# Reading a nanobody's interface with CcdB

A phenylalanine on a loop of the bacterial toxin CcdB offers a broad, oily ring, and hydrophobic side chains of a 120-residue nanobody gather against it. Every structure and change in binding described here is a computed prediction, not a measurement.

Target sequence: MARYDFYRNADGNGYLLDVQSDLLEGLNTRVVIPLMPPQIAPVPGRRLNPTFAIDGKDHVMVTQFISAFTASELSDAEGNLSKHHDDIVAALDMLFQGF

Starting nanobody: QVQLVESGGGLVQAGGSLRLSCAASGFIDNILFMNWFRRAPGKEREFVAAINVGSGRTFYTDSVQGRFTISRDHAKNTVSLQMNSLRPEDTAVYYCAALLKLEGYLKMYWGQGTRVTVSA

Modelled complex:
């Protein structure tokens, strides 16, 4: 598993985005953020909650729903969002730094 | 499973106040966030407010900031939405929603909604 891998959110909707640094790959936990369909996503701010297309459908990165999963809870990755690095980091900066 | 039951909706004049409540039951220990959403006539459901159950941190949509307050009563596993300075555009069905962490996934559970009507 790698930074910006995303996983199917099993019996939920959308996906789970891994935002943990690859330098911390040895930990038993991963920091994830849900990628939710717009109809159920809380969107307090545009920079905090960027939208990405996955398989032709928009998904909102609900950054404030950041959660810890054990590595064994995550299945096989569906893909990777590293091409959206700048938007993802900007959202994380908004969550942690406010700017 | 979690069950959510909203209450406190009704008819109120513009400038008035209402307090909505949401009672949660079932597997409530797994709740990460409690949320309020609303759906106005002819519109899509939109986010209103959220509270992180662990930290107590709150989030609001811009149009309600400073007028609405989300709060949680730990003893009764309820979340409330105090709505002050109500406007006709606040007219909607208000839904309680809970985000749960389950084994391997996150899931949003929804209540049935409570109607709020704000008359001019």
């Amino acid at each position: 598993m790698a930074r910006y891998d995303f996983y199917r959110n099993a019996d939920g909707n959308g996906y789970l985005l891994d935002v943990q640094s690859d330098l911390l790959e040895g930990l038993n936990t991963r920091v994830v953020i849900p990628l939710m369909p717009p109809q159920i996503a809380p969107v307090p701010g545009r920079r905090l909650n960027p939208t990405f297309a996955i398989d032709g459908k928009d998904h909102v990165m609900v950054t404030q729903f950041i959660s810890a999963f054990t590595a064994s809870e995550l299945s096989d990755a569906e893909g990777n969002l590293s091409k959206h690095h700048d938007d993802i980091v900007a959202a994380l900066d908004m969550l942690f730094q406010g700017f | 499973q979690v069950q959510l039951v909203e209450s406190g909706g009704g008819l109120v004049q513009a400038g008035g106040s209402l307090r909505l409540s949401c009672a949660a039951s079932g597997f409530i220990d797994n709740i990460l966030f409690m949320n309020w959403f609303r759906r106005a006539p002819g519109k899509e459901r939109e986010f209103v407010a959220a509270i992180n159950v662990g930290s107590g941190r709150t989030f609001y949509t811009d149009s309600v900031q400073g007028r609405f307050t989300i709060s949680r009563d730990h003893a009764k596993n309820t979340v409330s939405l105090q709505m002050n300075s109500l406007r006709p555009e606040d007219t909607a069905v208000y839904y309680c929603a809970a985000l749960l962490k389950l084994e391997g996934y996150l899931k949003m559970y929804w209540g049935q909604g409570t109607r709020v009507t704000v008359s001019a």

Numbering runs sequentially along each chain rather than following an antibody scheme. Target residues are marked as CcdB's, and all others belong to the nanobody. Each round alters the parent sequence, meaning the best design so far.

## CDR3 against CcdB's F65

Round 1. L99, in the CDR3 loop, rests against CcdB's F65. Is L99V likely to hurt the interaction?

Result: Yes, predicted binding falls. The variant finds no reliable placement, perhaps because the shorter valine cannot reach the ring.

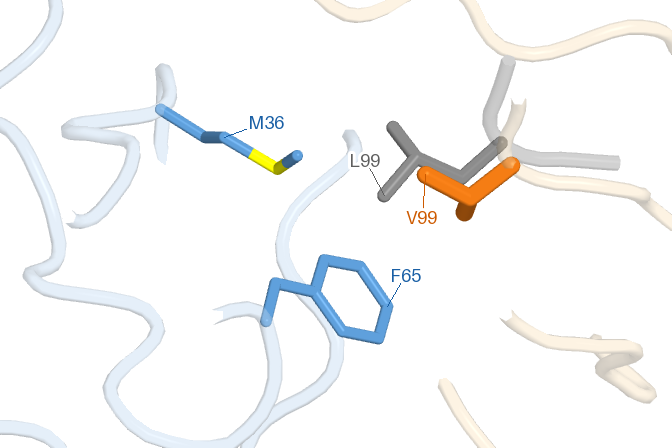
L99V beside CcdB's M36 and F65, with the old side chain gray, the new one orange and target residues blue. Only one of the repeated predictions is pictured each time, with dashes for its possible hydrogen bonds; some don't hold up in repeat predictions, and the text doesn't count them.

Round 2. Does L99G, removing that side chain altogether, undermine what the parent sequence does at CcdB's F65?

Result: Yes, it undermines predicted binding. The docking is again uncertain; glycine offers no hydrophobic surface and may loosen the loop.

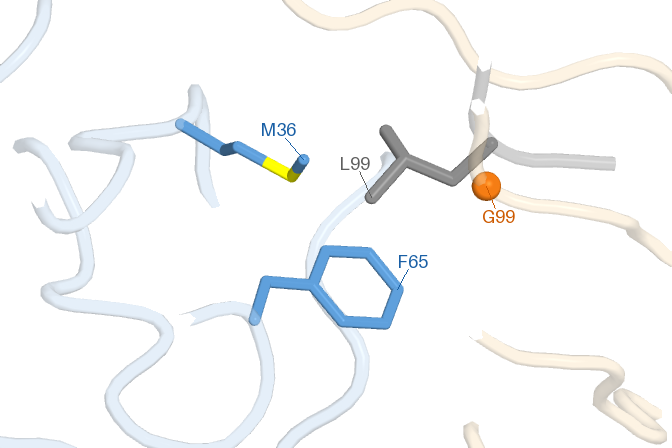
L99G near CcdB's M36 and F65.

## Around CcdB's loops

Round 3. F59, in CDR2, touches CcdB's P44 and Q64, while the backbone of G104, in CDR3, hydrogen-bonds to CcdB's E73. Does F59M/G104A weaken or strengthen the grip?

Result: It weakens the modelled grip. No dependable complex emerges, and either the lost ring or the lost glycine flexibility could be responsible.

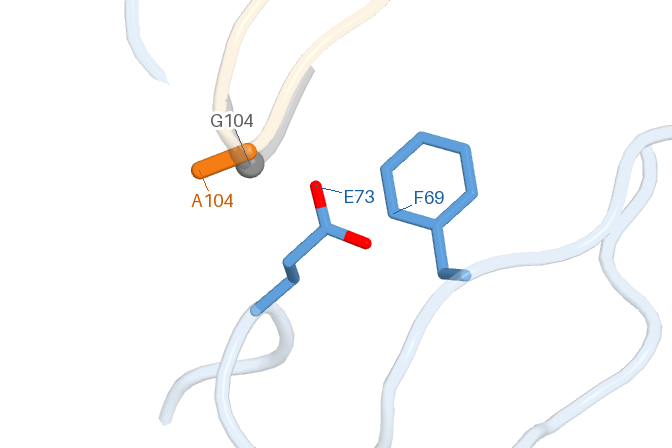
G104A near CcdB's F69 and E73.

Round 4. F33, in CDR1, lies against CcdB's Q64 and F65. What does F33N do to binding?

Result: It impairs predicted binding. The new contacts are uncertain, but a small polar amide probably covers CcdB's F65 poorly.

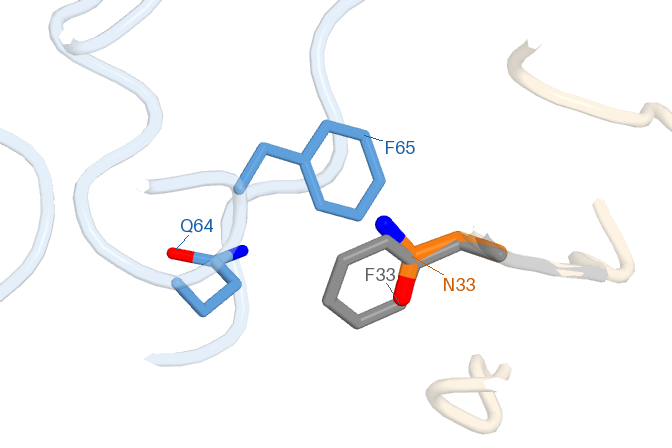
F33N beside CcdB's Q64 and F65.

Round 5. Y105, in CDR3, lies along CcdB's N9, A10 and D11, and F59 meets CcdB's P44 and Q64. Can you order F59Q/Y105N without worrying about losing binding?

Result: No, binding is expected to drop. The nanobody has no convincing placement, possibly because both patches lose a flat aromatic partner.

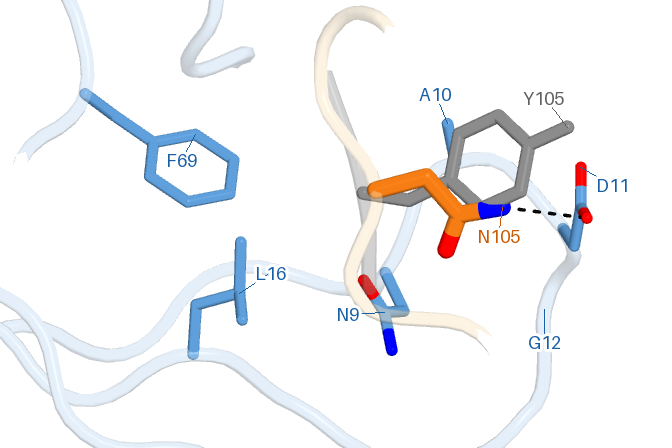
Y105N among CcdB's N9 to G12, L16 and F69.

Round 6. L102, in CDR3, only grazes CcdB's E73, and F59 still meets CcdB's P44 and Q64. Is F59Y/L102A likely to hurt the interaction?

Result: No, it is predicted to help, and both changes enter the parent sequence. Y59 keeps the old contacts and adds CcdB's L48, while A102 stays marginal. F47 also gains CcdB's V43, and E103 settles against CcdB's E73. Tyrosine's longer reach is a plausible cause, though this round cannot separate the changes.

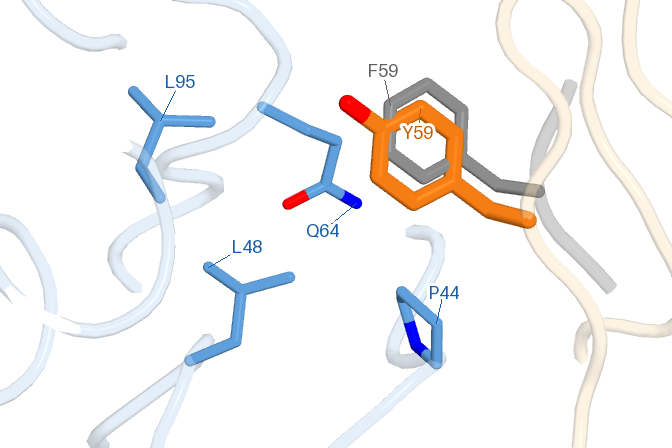
F59Y among CcdB's P44, L48, Q64 and L95.

## CDR3 across CcdB's strands and their surroundings

Round 7. L106 nestles among CcdB's strand residues L16, P34 and F69, its backbone hydrogen-bonded to CcdB's N9. Does L106Y weaken or strengthen the grip?

Result: It weakens the predicted grip. Y106 loses CcdB's F69 but keeps the rest. K101 gains CcdB's S67 yet loses its salt bridge to CcdB's E73, while F37 and M108 leave CcdB's P42 and F65, respectively. The larger ring probably displaces its neighbours.

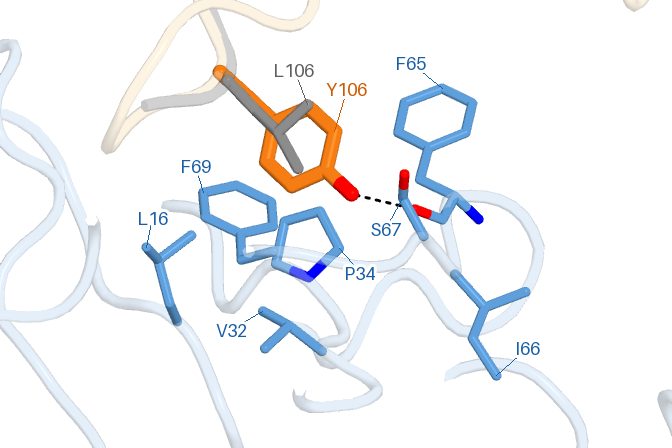
L106Y among CcdB residues including L16, P34, S67 and F69.

Round 8. In the parent sequence, G104's backbone hydrogen-bonds to CcdB's A10 and E73, and Y105 covers CcdB's N9 to D11. Does G104S/Y105Q undermine this arrangement?

Result: Yes, computed binding declines. S104 keeps those bonds and adds one to the backbone of CcdB's E73. Q105 bonds to the backbone of CcdB's D11 but leaves CcdB's N9, while L106 and K107 gain CcdB's S67 and D11, respectively. The added hydrogen bonds may not repay the loss of the ring or of glycine's flexibility.

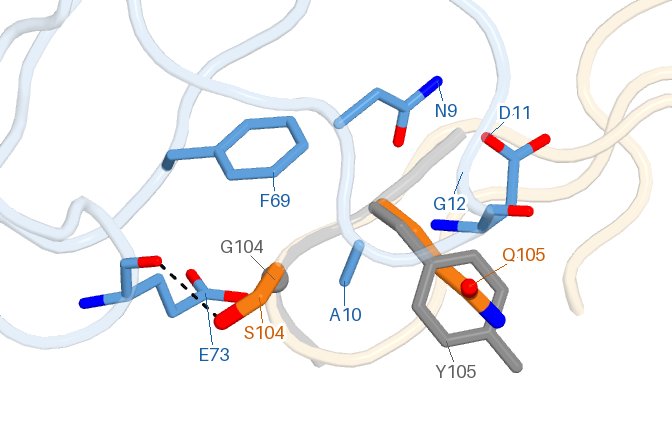
G104S/Y105Q near CcdB's N9 to G12, F69 and E73.

Round 9. K101 leans on CcdB's F69 and forms a salt bridge with CcdB's E73. Can you order K101A without risking binding?

Result: No, predicted binding drops sharply. No trustworthy arrangement remains. Alanine removes both the charge and the long hydrocarbon stem, so either loss could matter.

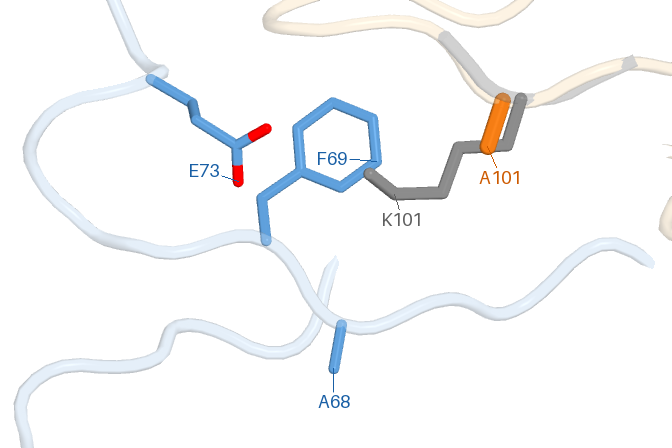
K101A near CcdB's A68, F69 and E73.

Round 10. Is L99F, which enlarges the side chain touching CcdB's F65, likely to hurt the interaction?

Result: Yes, it is predicted to hurt. F99 keeps that contact and adds CcdB's P34 and M36, and K107 reaches CcdB's D11. However, F47, Y105 and M108 lose CcdB's V43, N9 and F65, respectively. Extra bulk here seems to disturb the wider fit.

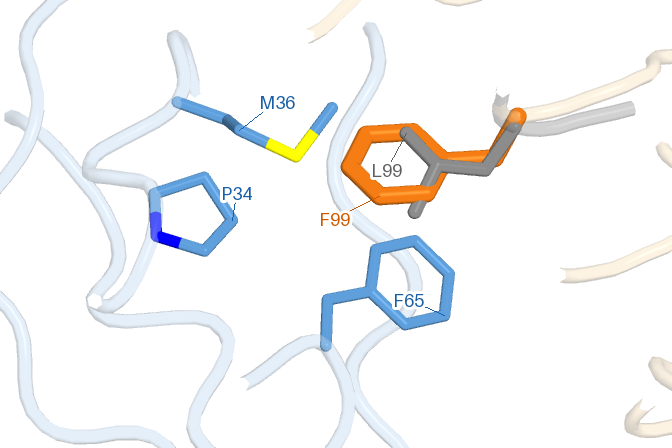
L99F beside CcdB's P34, M36 and F65.

Round 11. L99 meets CcdB's F65, and G104's backbone bonds to CcdB's A10 and E73. Does L99M/G104M undermine what the parent sequence does well?

Result: Yes, modelled binding is far worse. The complex cannot be placed reliably. Methionine may crowd the loop at 104 or fit less snugly than leucine at 99.

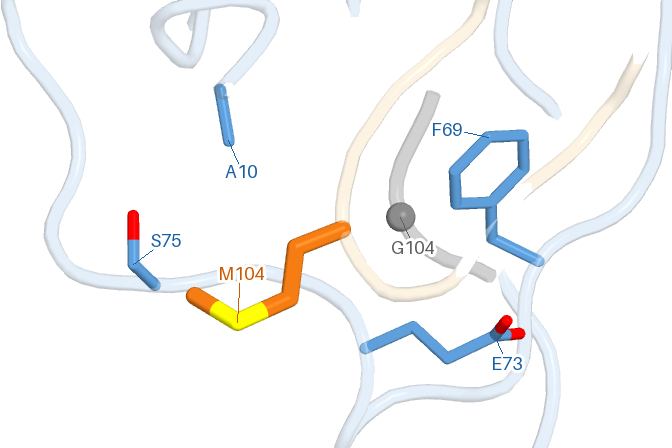
G104M near CcdB's A10, F69, E73 and S75.

Round 12. L106 sits among CcdB's L16, P34 and F69. Does L106G weaken or strengthen the grip?

Result: It greatly weakens the predicted grip. No clear binding mode appears, and glycine presumably leaves this hydrophobic patch uncovered. Together with L106Y, this suggests that a medium-sized side chain fits best.

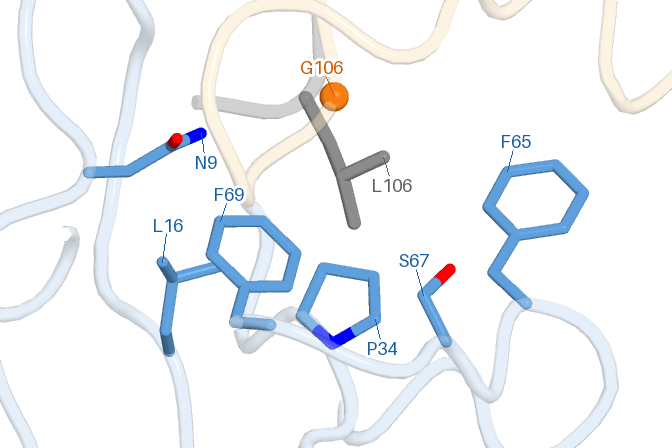
L106G, laid onto the earlier design's pose, near CcdB's N9, L16, P34 and F69.

## Near CcdB's L48 and E73

Round 13. Y59 touches CcdB's P44, L48 and Q64. What does the reversal Y59F do to binding?

Result: It impairs computed binding. F59 retains only CcdB's Q64, and F47 loses CcdB's V43. Because A102 stays, this isolates the value of the hydroxyl, which may help seat the ring, although no hydrogen bond to the target appears.

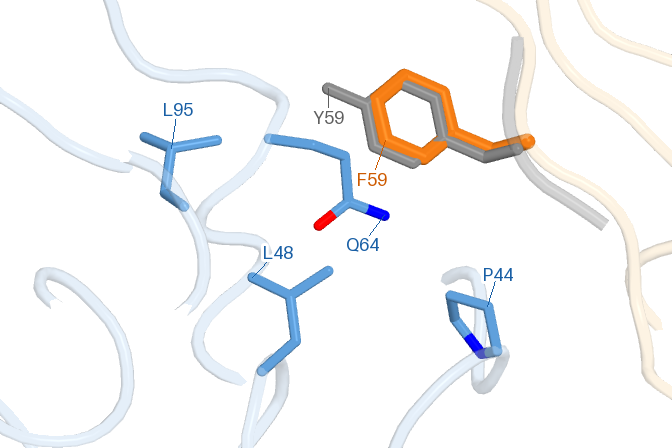
Y59F among CcdB's P44, L48, Q64 and L95.

Round 14. E103, in CDR3, lies against CcdB's helical E73, and both are negatively charged. Can you order E103R without worrying about losing binding?

Result: Yes, binding is expected to improve, and R103 joins the parent sequence. Arginine keeps the contact and probably relieves the repulsion. K101 meanwhile trades its salt bridge for a hydrogen bond to the backbone of CcdB's A68.

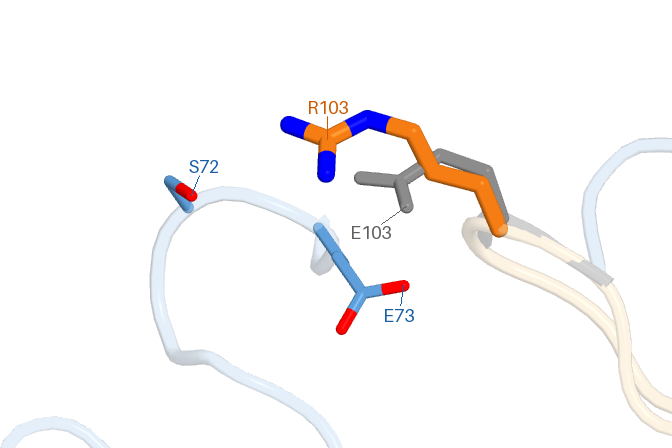
E103R beside CcdB's S72 and E73.

Round 15. M108, in CDR3, touches CcdB's F65, while Y59 spans CcdB's P44, L48 and Q64. Is Y59H/M108Y likely to hurt the interaction?

Result: Yes, predicted binding suffers badly. H59 holds no stable contact. Y108 shifts to CcdB's M36 and I40, bonding to the latter's backbone, and L99 also gains CcdB's M36. F33, F37 and F47 lose CcdB's Q64, P42 and V43, respectively, suggesting that the pair unsettles this aromatic face.

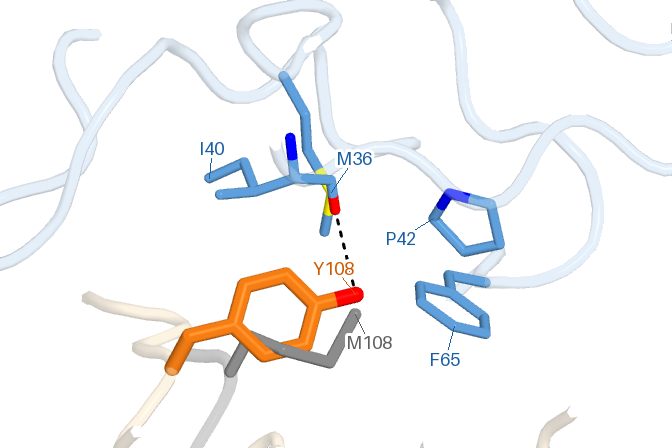
M108Y among CcdB's M36, I40, P42 and F65.

Round 16. Y59 covers the same patch, and Y105 lines CcdB's N9 to D11. Does Y59F/Y105M undermine the parent sequence?

Result: Yes, computed binding falls steeply. F59 exchanges CcdB's P44 and L48 for CcdB's L95, M105 loses CcdB's N9, and R103 leaves CcdB's E73, although G104 gains a backbone bond to CcdB's A10. Both lost tyrosines may contribute.

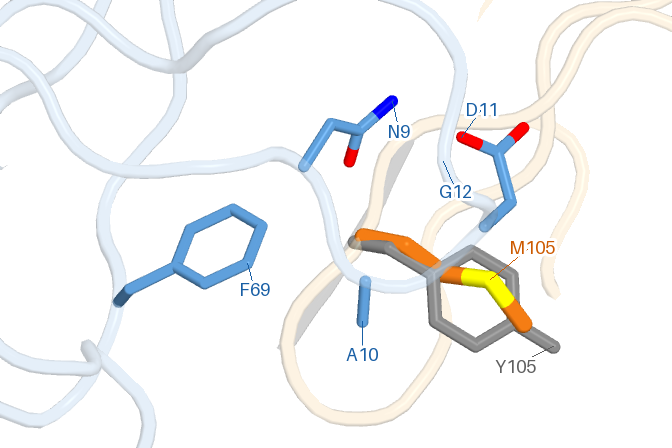
Y105M near CcdB's N9 to G12 and F69.

Round 17. R103 rests on CcdB's E73. Does R103N weaken or strengthen the grip?

Result: It weakens the modelled grip. N103 hardly reaches CcdB's E73, and K101 swaps its bond to CcdB's A68 back for the salt bridge. Since asparagine also avoids repulsion, arginine's length or positive charge probably adds something of its own.

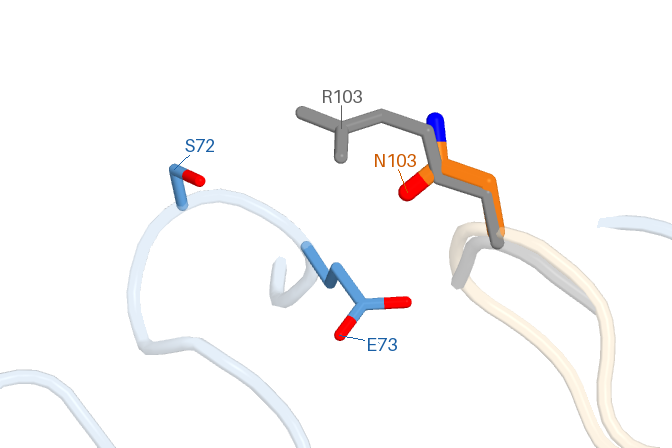
R103N beside CcdB's S72 and E73.

Round 18. Y59 contacts CcdB's P44, L48 and Q64, and L99 contacts CcdB's F65. What does Y59F/L99F do to binding?

Result: It impairs predicted binding. F59 loses CcdB's L48, F99 adds CcdB's P34, and K101 again leaves CcdB's A68 for the salt bridge. Each change fares worse alone, and neither appears to rescue the other.

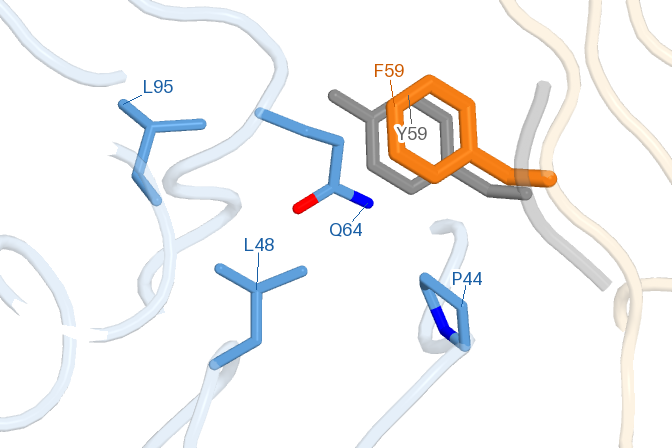
Y59F near CcdB's P44, L48, Q64 and L95.

## The whole interface

The best design carries F59Y/L102A/E103R. Its predicted binding is far better than the starting nanobody's, with moderate confidence in the modelled interface.

Final sequence: QVQLVESGGGLVQAGGSLRLSCAASGFIDNILFMNWFRRAPGKEREFVAAINVGSGRTYYTDSVQGRFTISRDHAKNTVSLQMNSLRPEDTAVYYCAALLKARGYLKMYWGQGTRVTVSA

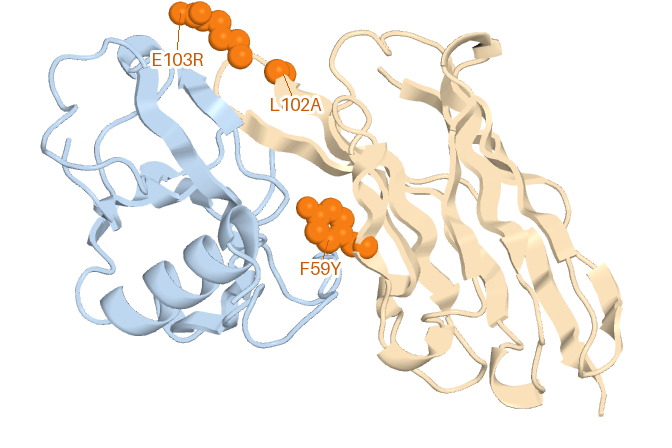
The final complex, with CcdB pale blue, the nanobody pale orange and side chains that differ from the start as orange spheres.

The predictions favor a hydrophobic centre of the right size: leucine at 99 against CcdB's F65, and leucine at 106 among CcdB's L16, P34 and F69. Around it they favor aromatic rings, with F33 on CcdB's Q64 and F65, Y59 reaching CcdB's P44 and L48, and probably Y105 along CcdB's N9 to D11. Near CcdB's F69 and E73, they prefer long, positive side chains at 101 and 103.

G104, Y105 and M108 look worth keeping, though they change only in pairs. Framework residues F37, F47 and W110 cover CcdB's I40 to P44 loop but remain untested. The predictions argue against shrinking or enlarging the central leucines, replacing rings with small polar groups, or facing CcdB's E73 with an acid. They also warn against accepting a new contact at the expense of the surrounding fit.